Interviewer: What surface of the target does this binder cover?

Designer: It covers a hydrophobic patch of strands and loops, rimmed by lysines, on a TfoX N-terminal domain-containing protein from Bacteroidota. Every structure and binding outcome here comes from computation, not experiment.

Interviewer: The target sequence is: MTEAEKHFAELAAKMPEAQQGKMFGALCLKASNGKTFLLSKNENIAIKLSGELLEEALDLSGASIFEPSEGKKMNGWVQIPVEHQNRWKDFAQSAFEEVEKTAKKP

The starting minibinder, 74 residues long, is: SEEEVEEALFAHSFLIELADEYGLDSRLIREADEAFRAFFDGGGRDRRARRRFKRVYDRLFDAVDRAEAADAAQ

Folding the sequences together gives this model.
Amino acid sequence: MTEAEKHFAELAAKMPEAQQGKMFGALCLKASNGKTFLLSKNENIAIKLSGELLEEALDLSGASIFEPSEGKKMNGWVQIPVEHQNRWKDFAQSAFEEVEKTAKKP
Amino acid sequence: SEEEVEEALFAHSFLIELADEYGLDSRLIREADEAFRAFFDGGGRDRRARRRFKRVYDRLFDAVDRAEAADAAQ
């Protein structure tokens, strides 16, 4: 088990209401409606954020807008480096709650 | 290159996942999958398949990015 997989497993254990998922080369968390709000790739966690939370996350040293491929910035997703892993849970919980609210339309 | 193909595999999978979640046009999703498959099956060595994949990938990326922005504005 890599360090990244260990960190993801620890984070996921703190969020039992979220569903774990996989992509090629990445692990992810989904809300109960199936929408993705967190991605673990390599040693980084990317989290779907907006508004003041997005700005707060970007103020962390080393944080940046997530790029699924070089030069393609996915606005609304912030990559937070492992040096700030103590902040992952709080951001992830907020992202989960936001996605649950907006994505519950029948 | 091998790195290019691995990056494309992840990026394509990620965008397709979000495109499905946002309910984007199934024709665009199918076209992107076909272009990626042609590129991937050639191991990234076919220049025509790579160019087509990049072109369609950019369209898919823009559509997903636009959907993300619209969702955030609500």
């Amino acid at each position: 088990m890599t360090e990244a997989e260990k960190h993801f497993a620890e984070l996921a254990a703190k969020m039992p209401e979220a569903q774990q998922g996989k992509m090629f080369g990445a692990l992810c968390l989904k809300a109960s409606n199936g929408k993705t709000f967190l991605l673990s790739k390599n040693e980084n966690i990317a989290i779907k954020l907006s508004g003041e939370l997005l700005e707060e996350a970007l103020d962390l040293s080393g944080a940046s807008i997530f790029e699924p491929s070089e030069g393609k910035k996915m606005n609304g997703w912030v990559q937070i480096p492992v040096e700030h892993q103590n902040r992952w849970k709080d951001f992830a919980q907020s992202a989960f709650e936001e996605v649950e609210k907006t994505a519950k339309k029948p | 290159s091998e790195e290019e193909v691995e990056e494309a595999l992840f990026a394509h999978s990620f965008l397709i996942e979000l495109a499905d979640e946002y309910g984007l046009d199934s024709r665009l999703i199918r076209e992107a999958d076909e272009a990626f498959r042609a590129f991937f099956d050639g191991g990234g060595r076919d220049r025509r398949a790579r160019r087509r994949f990049k072109r369609v990938y950019d369209r898919l990326f823009d559509a997903v990015d636009r959907a993300e922005a619209a969702d955030a504005a609500q």

What do the binder substitutions E21Y+F61E do?

Designer: In helix 1, E21 forms a salt bridge with target K30 and hydrogen-bonds to T36; in helix 3, F61 rests against target K72, K73 and M74. The pair is predicted to diminish binding greatly. No reliable complex emerges, perhaps because a polar anchor and hydrophobic packing vanish together.

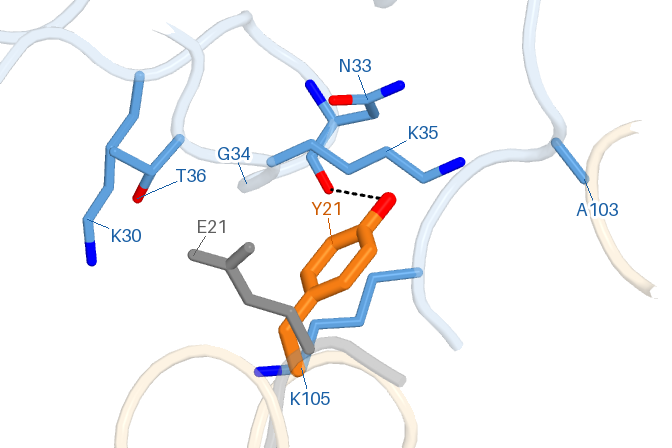
E21Y is shown near target K30, K35 and T36, with the old side chain gray, the new orange and target residues blue. Each close-up shows one of several predicted models, with close polar atoms joined by dashes; the description keeps to bonds found in a majority of the models.

Interviewer: What about F10W+F14Y?

Designer: Both phenylalanines lie against target L39, F66 and P68. The modelled interaction gets much weaker, with no dependable placement. The patch may lack room for a larger ring or an added hydroxyl.

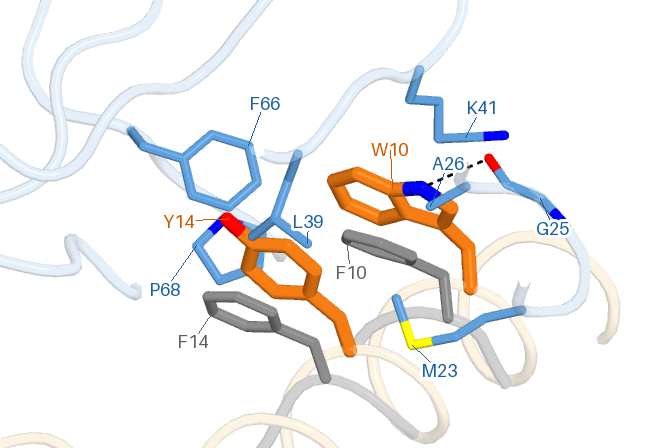
F10W+F14Y is shown with target L39, F66 and P68.

Interviewer: And E7L+L18F?

Designer: E7 touches target S69 and hydrogen-bonds to the E70 backbone; L18 grazes target T36, M74 and W77. Predicted binding diminishes sharply. L7 has no lasting contact, and F18 meets target T36 and W77, possibly crowding binder F14, which loses M23 and W77.

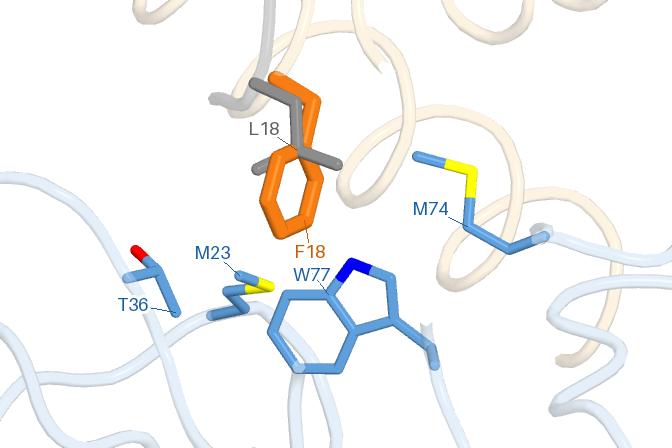
L18F is shown with target T36, M74 and W77.

Interviewer: How does F61H+D65Q fare?

Designer: F61 lies along target K72 to M74, while D65 only brushes K73 and N75. This is predicted to boost binding, and the variant becomes the parent sequence. Both new residues touch target M74, with H61 hydrogen-bonding to the K73 backbone and Q65 to N75. This loop probably suits polar partners that can reach its backbone.

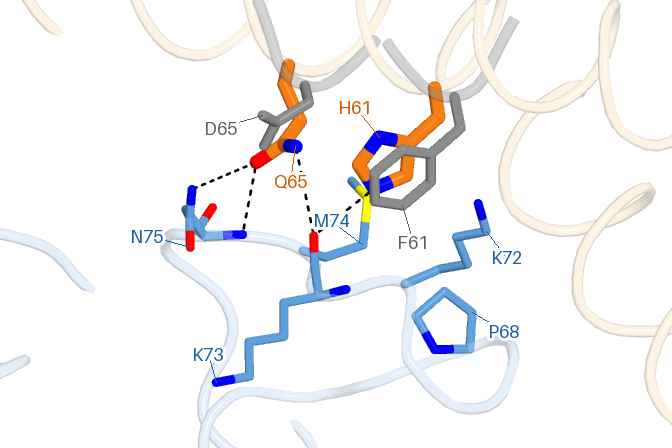
F61H+D65Q is shown with target K73, M74 and N75.

Interviewer: What happens with E3R+G23N?

Designer: Neither original residue contacts the target consistently. Predicted binding is essentially unchanged, so the parent sequence stays. N23, in a binder loop, reaches target P106, apparently to little effect.

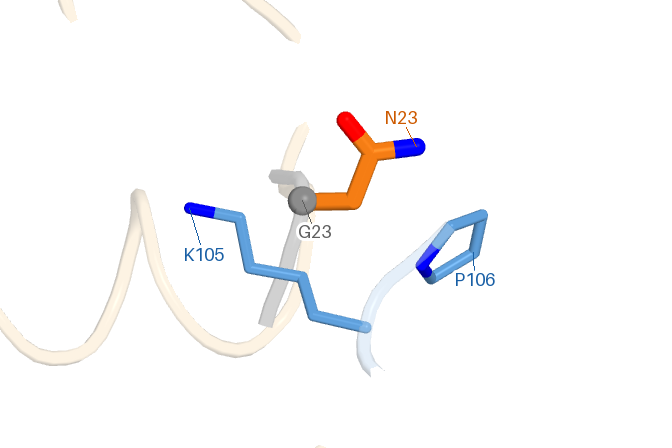
G23N is shown with target K105 and P106.

Interviewer: And E3R+F10I?

Designer: E3 has no regular partner, whereas F10 touches target M23, A26, K41, F66 and P68. The modelled interaction gets weaker. I10 reaches only G25 and K41, suggesting that isoleucine cannot span the ring's site.

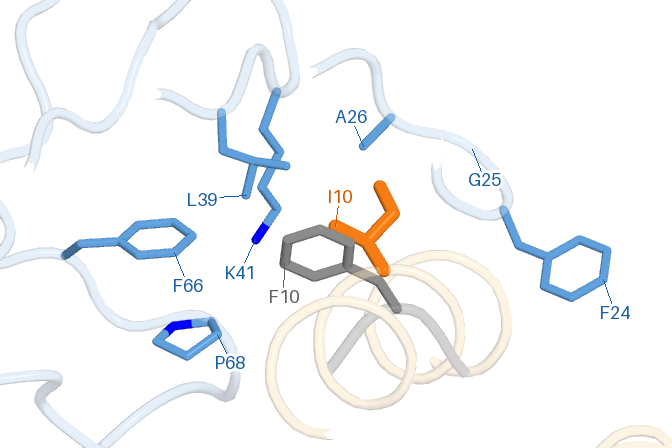
F10I is shown with target G25, K41, F66 and P68.

Interviewer: What does the E7N+F14W trial give?

Designer: E7 hydrogen-bonds to target S69 and E70, and F14 nestles among M23, L39, F66, P68, M74 and W77. Binding is predicted to diminish greatly, and no convincing arrangement appears. Asparagine may be too short, or tryptophan too bulky.

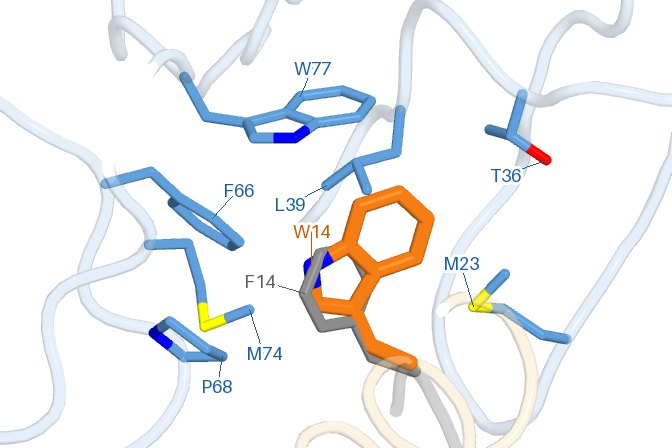
F14W is shown with target M23, L39 and W77.

Interviewer: How about A11V+E21A?

Designer: A11 sits against target P68 and S69, while E21 bonds to K30 and T36. The modelled interaction becomes far weaker. V11 keeps P68, and A21 touches only K35. Losing glutamate's bonds is a plausible cause, though valine's bulk could contribute.

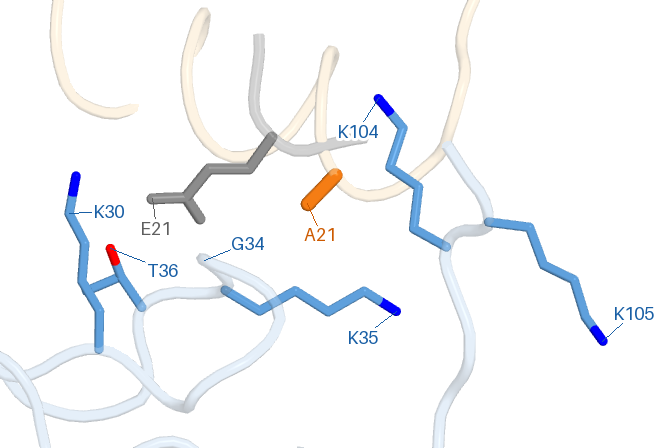
E21A is shown with target K30, K35 and T36.

Interviewer: And F10I+F14L?

Designer: These rings cover the target's hydrophobic center, sharing M23, F66 and P68. Predicted binding diminishes steeply. Neither replacement reaches P68, the binder shifts, and its E7 loses hydrogen bonds. Smaller aliphatic side chains seem to fill the site poorly.

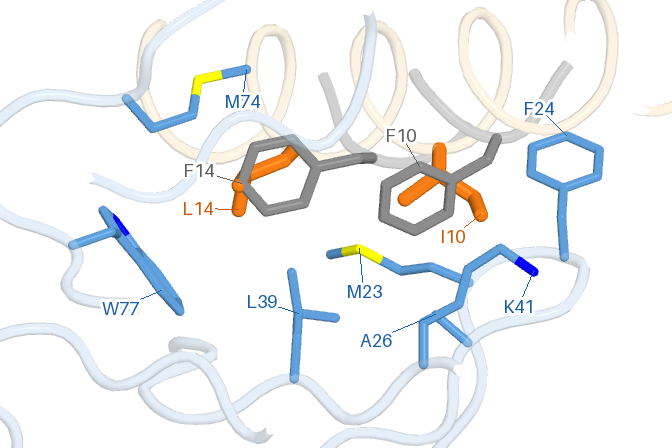
F10I+F14L is shown with target M23, A26 and L39.

Interviewer: What comes of F14W+G23N?

Designer: F14 sits between target M23, W77 and their neighbors; G23 has no stable contact. The modelled interaction gets much weaker. W14 keeps the same partners and N23 touches target K105, so the contacts explain little. Both trials with W14 suggest a poor steric fit.

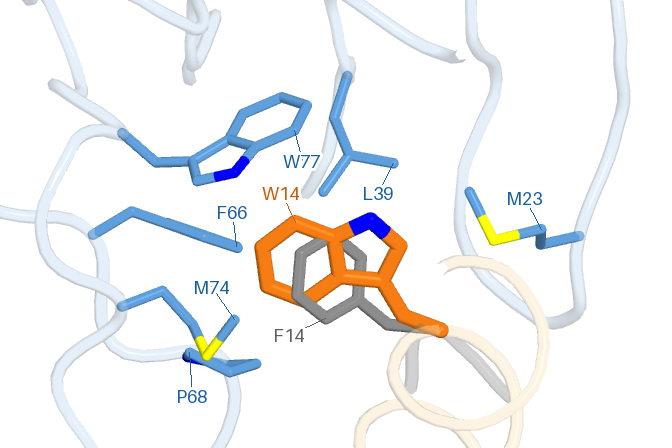
F14W is shown with target F66, M74 and W77.

Interviewer: What about L18K+E68I?

Designer: L18 leans on target W77, while E68 hydrogen-bonds to W77 and touches K48. This is predicted to diminish binding severely, leaving no trustworthy complex. Burying a charge or removing a hydrogen-bond acceptor could be responsible.

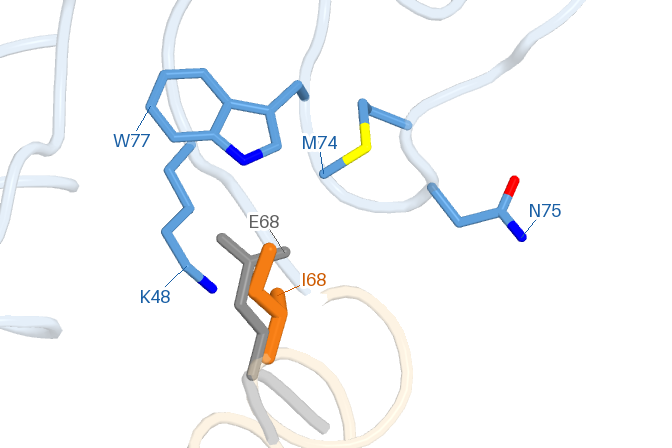
E68I is shown near target K48 and W77, with the variant overlaid on the parent's pose.

Interviewer: And E17D+E68N?

Designer: E17 touches target M23 and pairs with K30; E68 meets K48 and W77. The modelled interaction is far weaker. D17 keeps its partners and adds T36, while N68 bonds to the N75 backbone instead. Leaving K48 and W77 may be the cost, although neither substitution is isolated.

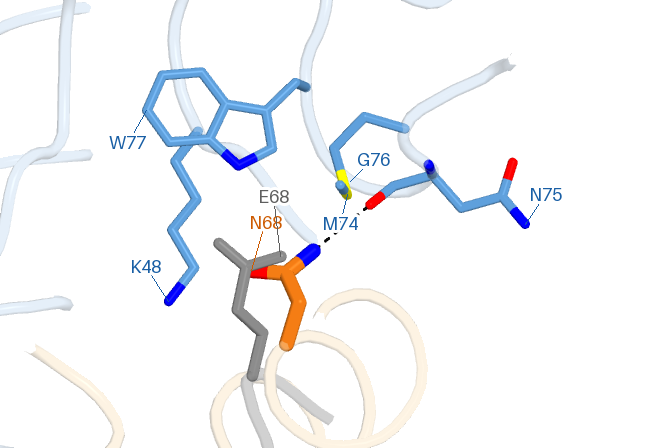
E68N is shown with target K48, N75 and W77.

Interviewer: How does Y57D+Q65H turn out?

Designer: Y57 rests on target K72; Q65 touches M74 and bonds to N75's backbone and side chain. Predicted binding diminishes. D57 forms a salt bridge with K72, but H65 loses M74 and the backbone bond, which the new charge pair may not offset.

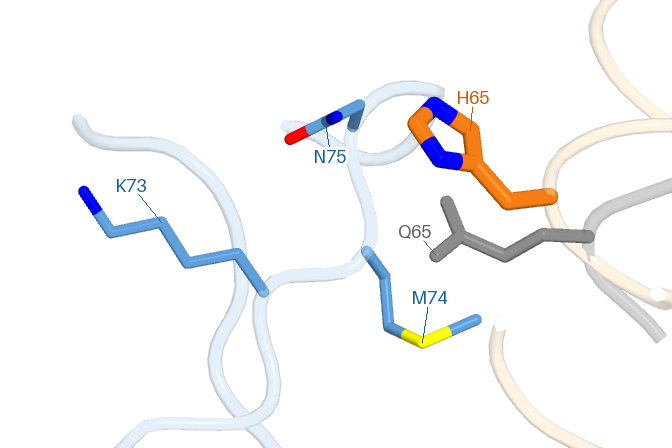
Q65H is shown with target K73, M74 and N75.

Interviewer: What about S13D+D71E?

Designer: S13 skims target F24, while D71 pairs with K35 and hydrogen-bonds to T102. The modelled interaction gets stronger, making this the parent sequence. D13 touches target M23 and hydrogen-bonds to the F24 backbone; E71 forms salt bridges with K35 and K48. The backbone bond and glutamate's longer reach may both help.

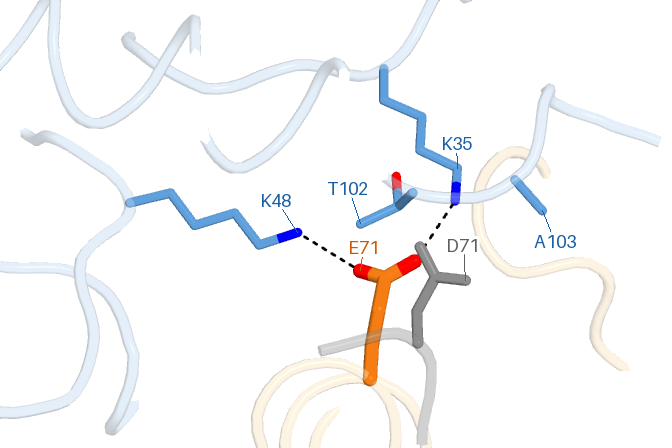
D71E is shown with target K35, K48 and T102.

Interviewer: And F10I+Y57I?

Designer: F10 now spans target F24, A26, L39, K41, F66 and P68; Y57 bonds to S69 and touches K72. Binding is predicted to diminish greatly. I10 retains only A26, I57 scarcely reaches K72, and binder E21 loses its salt bridge, suggesting widespread loosening.

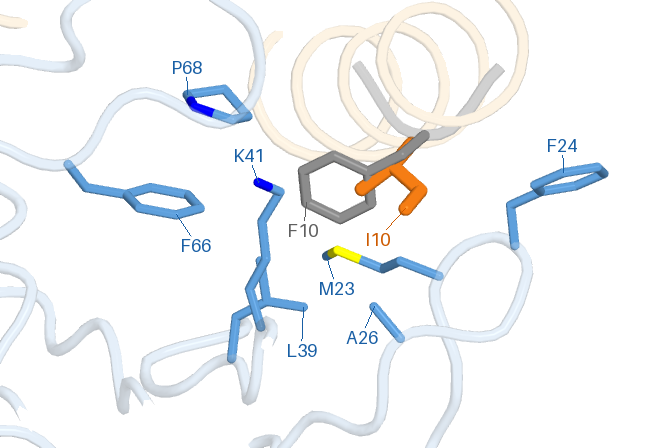
F10I is shown with target A26, L39 and F66.

Interviewer: What happens with F10I+F40H?

Designer: F10 covers that same patch, while F40, in helix 2, has no persistent target contact. The modelled interaction gets far weaker. H40 gains no partner and I10 touches just G25 and K41, again pointing to lost aromatic packing.

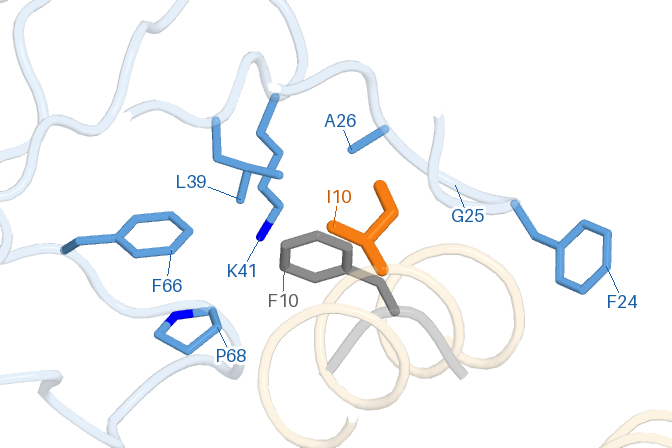
F10I is shown with target G25, K41 and P68.

Interviewer: How about E3R+A11G?

Designer: E3 remains unengaged, and A11 touches target P68. Predicted binding holds about level, and the parent sequence is kept. G11 hardly reaches P68, so alanine's methyl group probably contributes little.

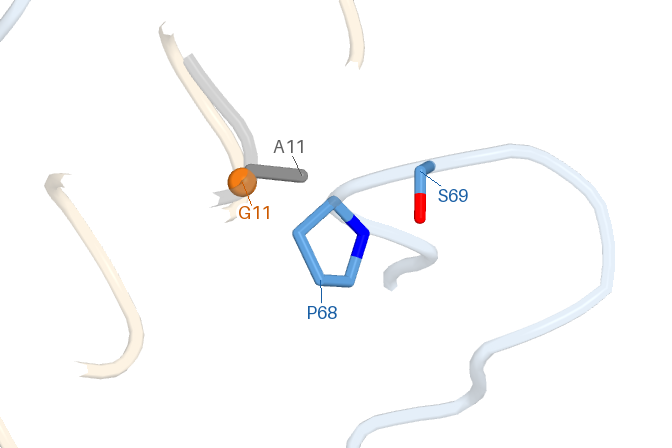
A11G is shown with target P68 and S69.

Interviewer: And E21M+A72G?

Designer: E21 bonds to target K30 and T36, while A72 grazes S50. The pair is predicted to diminish binding sharply. M21 lies against target K35, T36 and K105 without those bonds, and G72 loses contact. The missing carboxylate likely matters, though glycine may also loosen the helix.

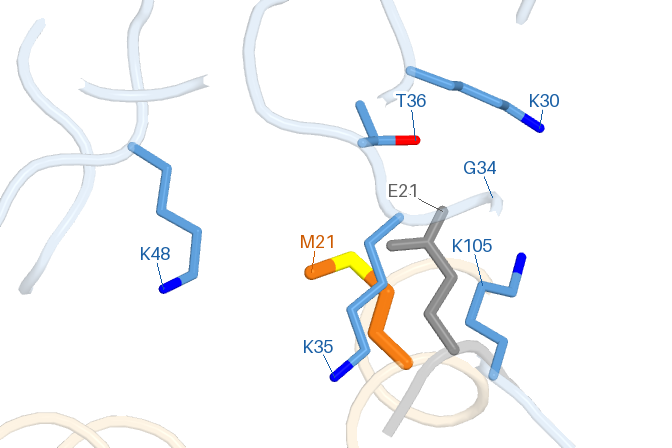
E21M is shown with target K30, T36 and K105.

Interviewer: Which design is best overall?

Designer: It carries S13D+F61H+D65Q+D71E, and its modelled interaction is much stronger than the starting design's. Its sequence is: SEEEVEEALFAHDFLIELADEYGLDSRLIREADEAFRAFFDGGGRDRRARRRFKRVYDRLHDAVQRAEAAEAAQ

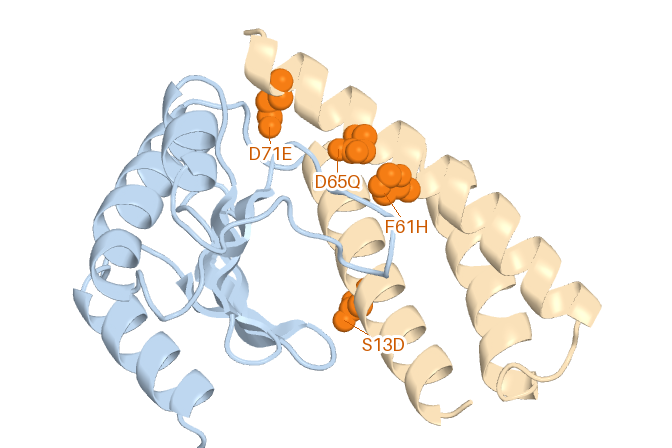
The whole complex shows the target in pale blue, the binder in pale orange and the S13D+F61H+D65Q+D71E side chains as orange spheres.

Interviewer: What does this target want from a binder?

Designer: The predictions favor phenylalanines at binder positions 10 and 14, filling the patch around target L39, F66 and P68. Around them, they favor carboxylates that reach specific target partners: E17 for K30, E21 for K30 and T36, E68 for W77, and E71 for K35 and K48. They also favor polar side chains that bond to the target's loop backbones, as D13, H61 and Q65 do.

Because the substitutions come in pairs, individual roles remain inferences. Still, the predictions argue against enlarging the central rings or making them aliphatic, putting bulk or charge at binder position 18, and removing the carboxylates at binder positions 21 and 68.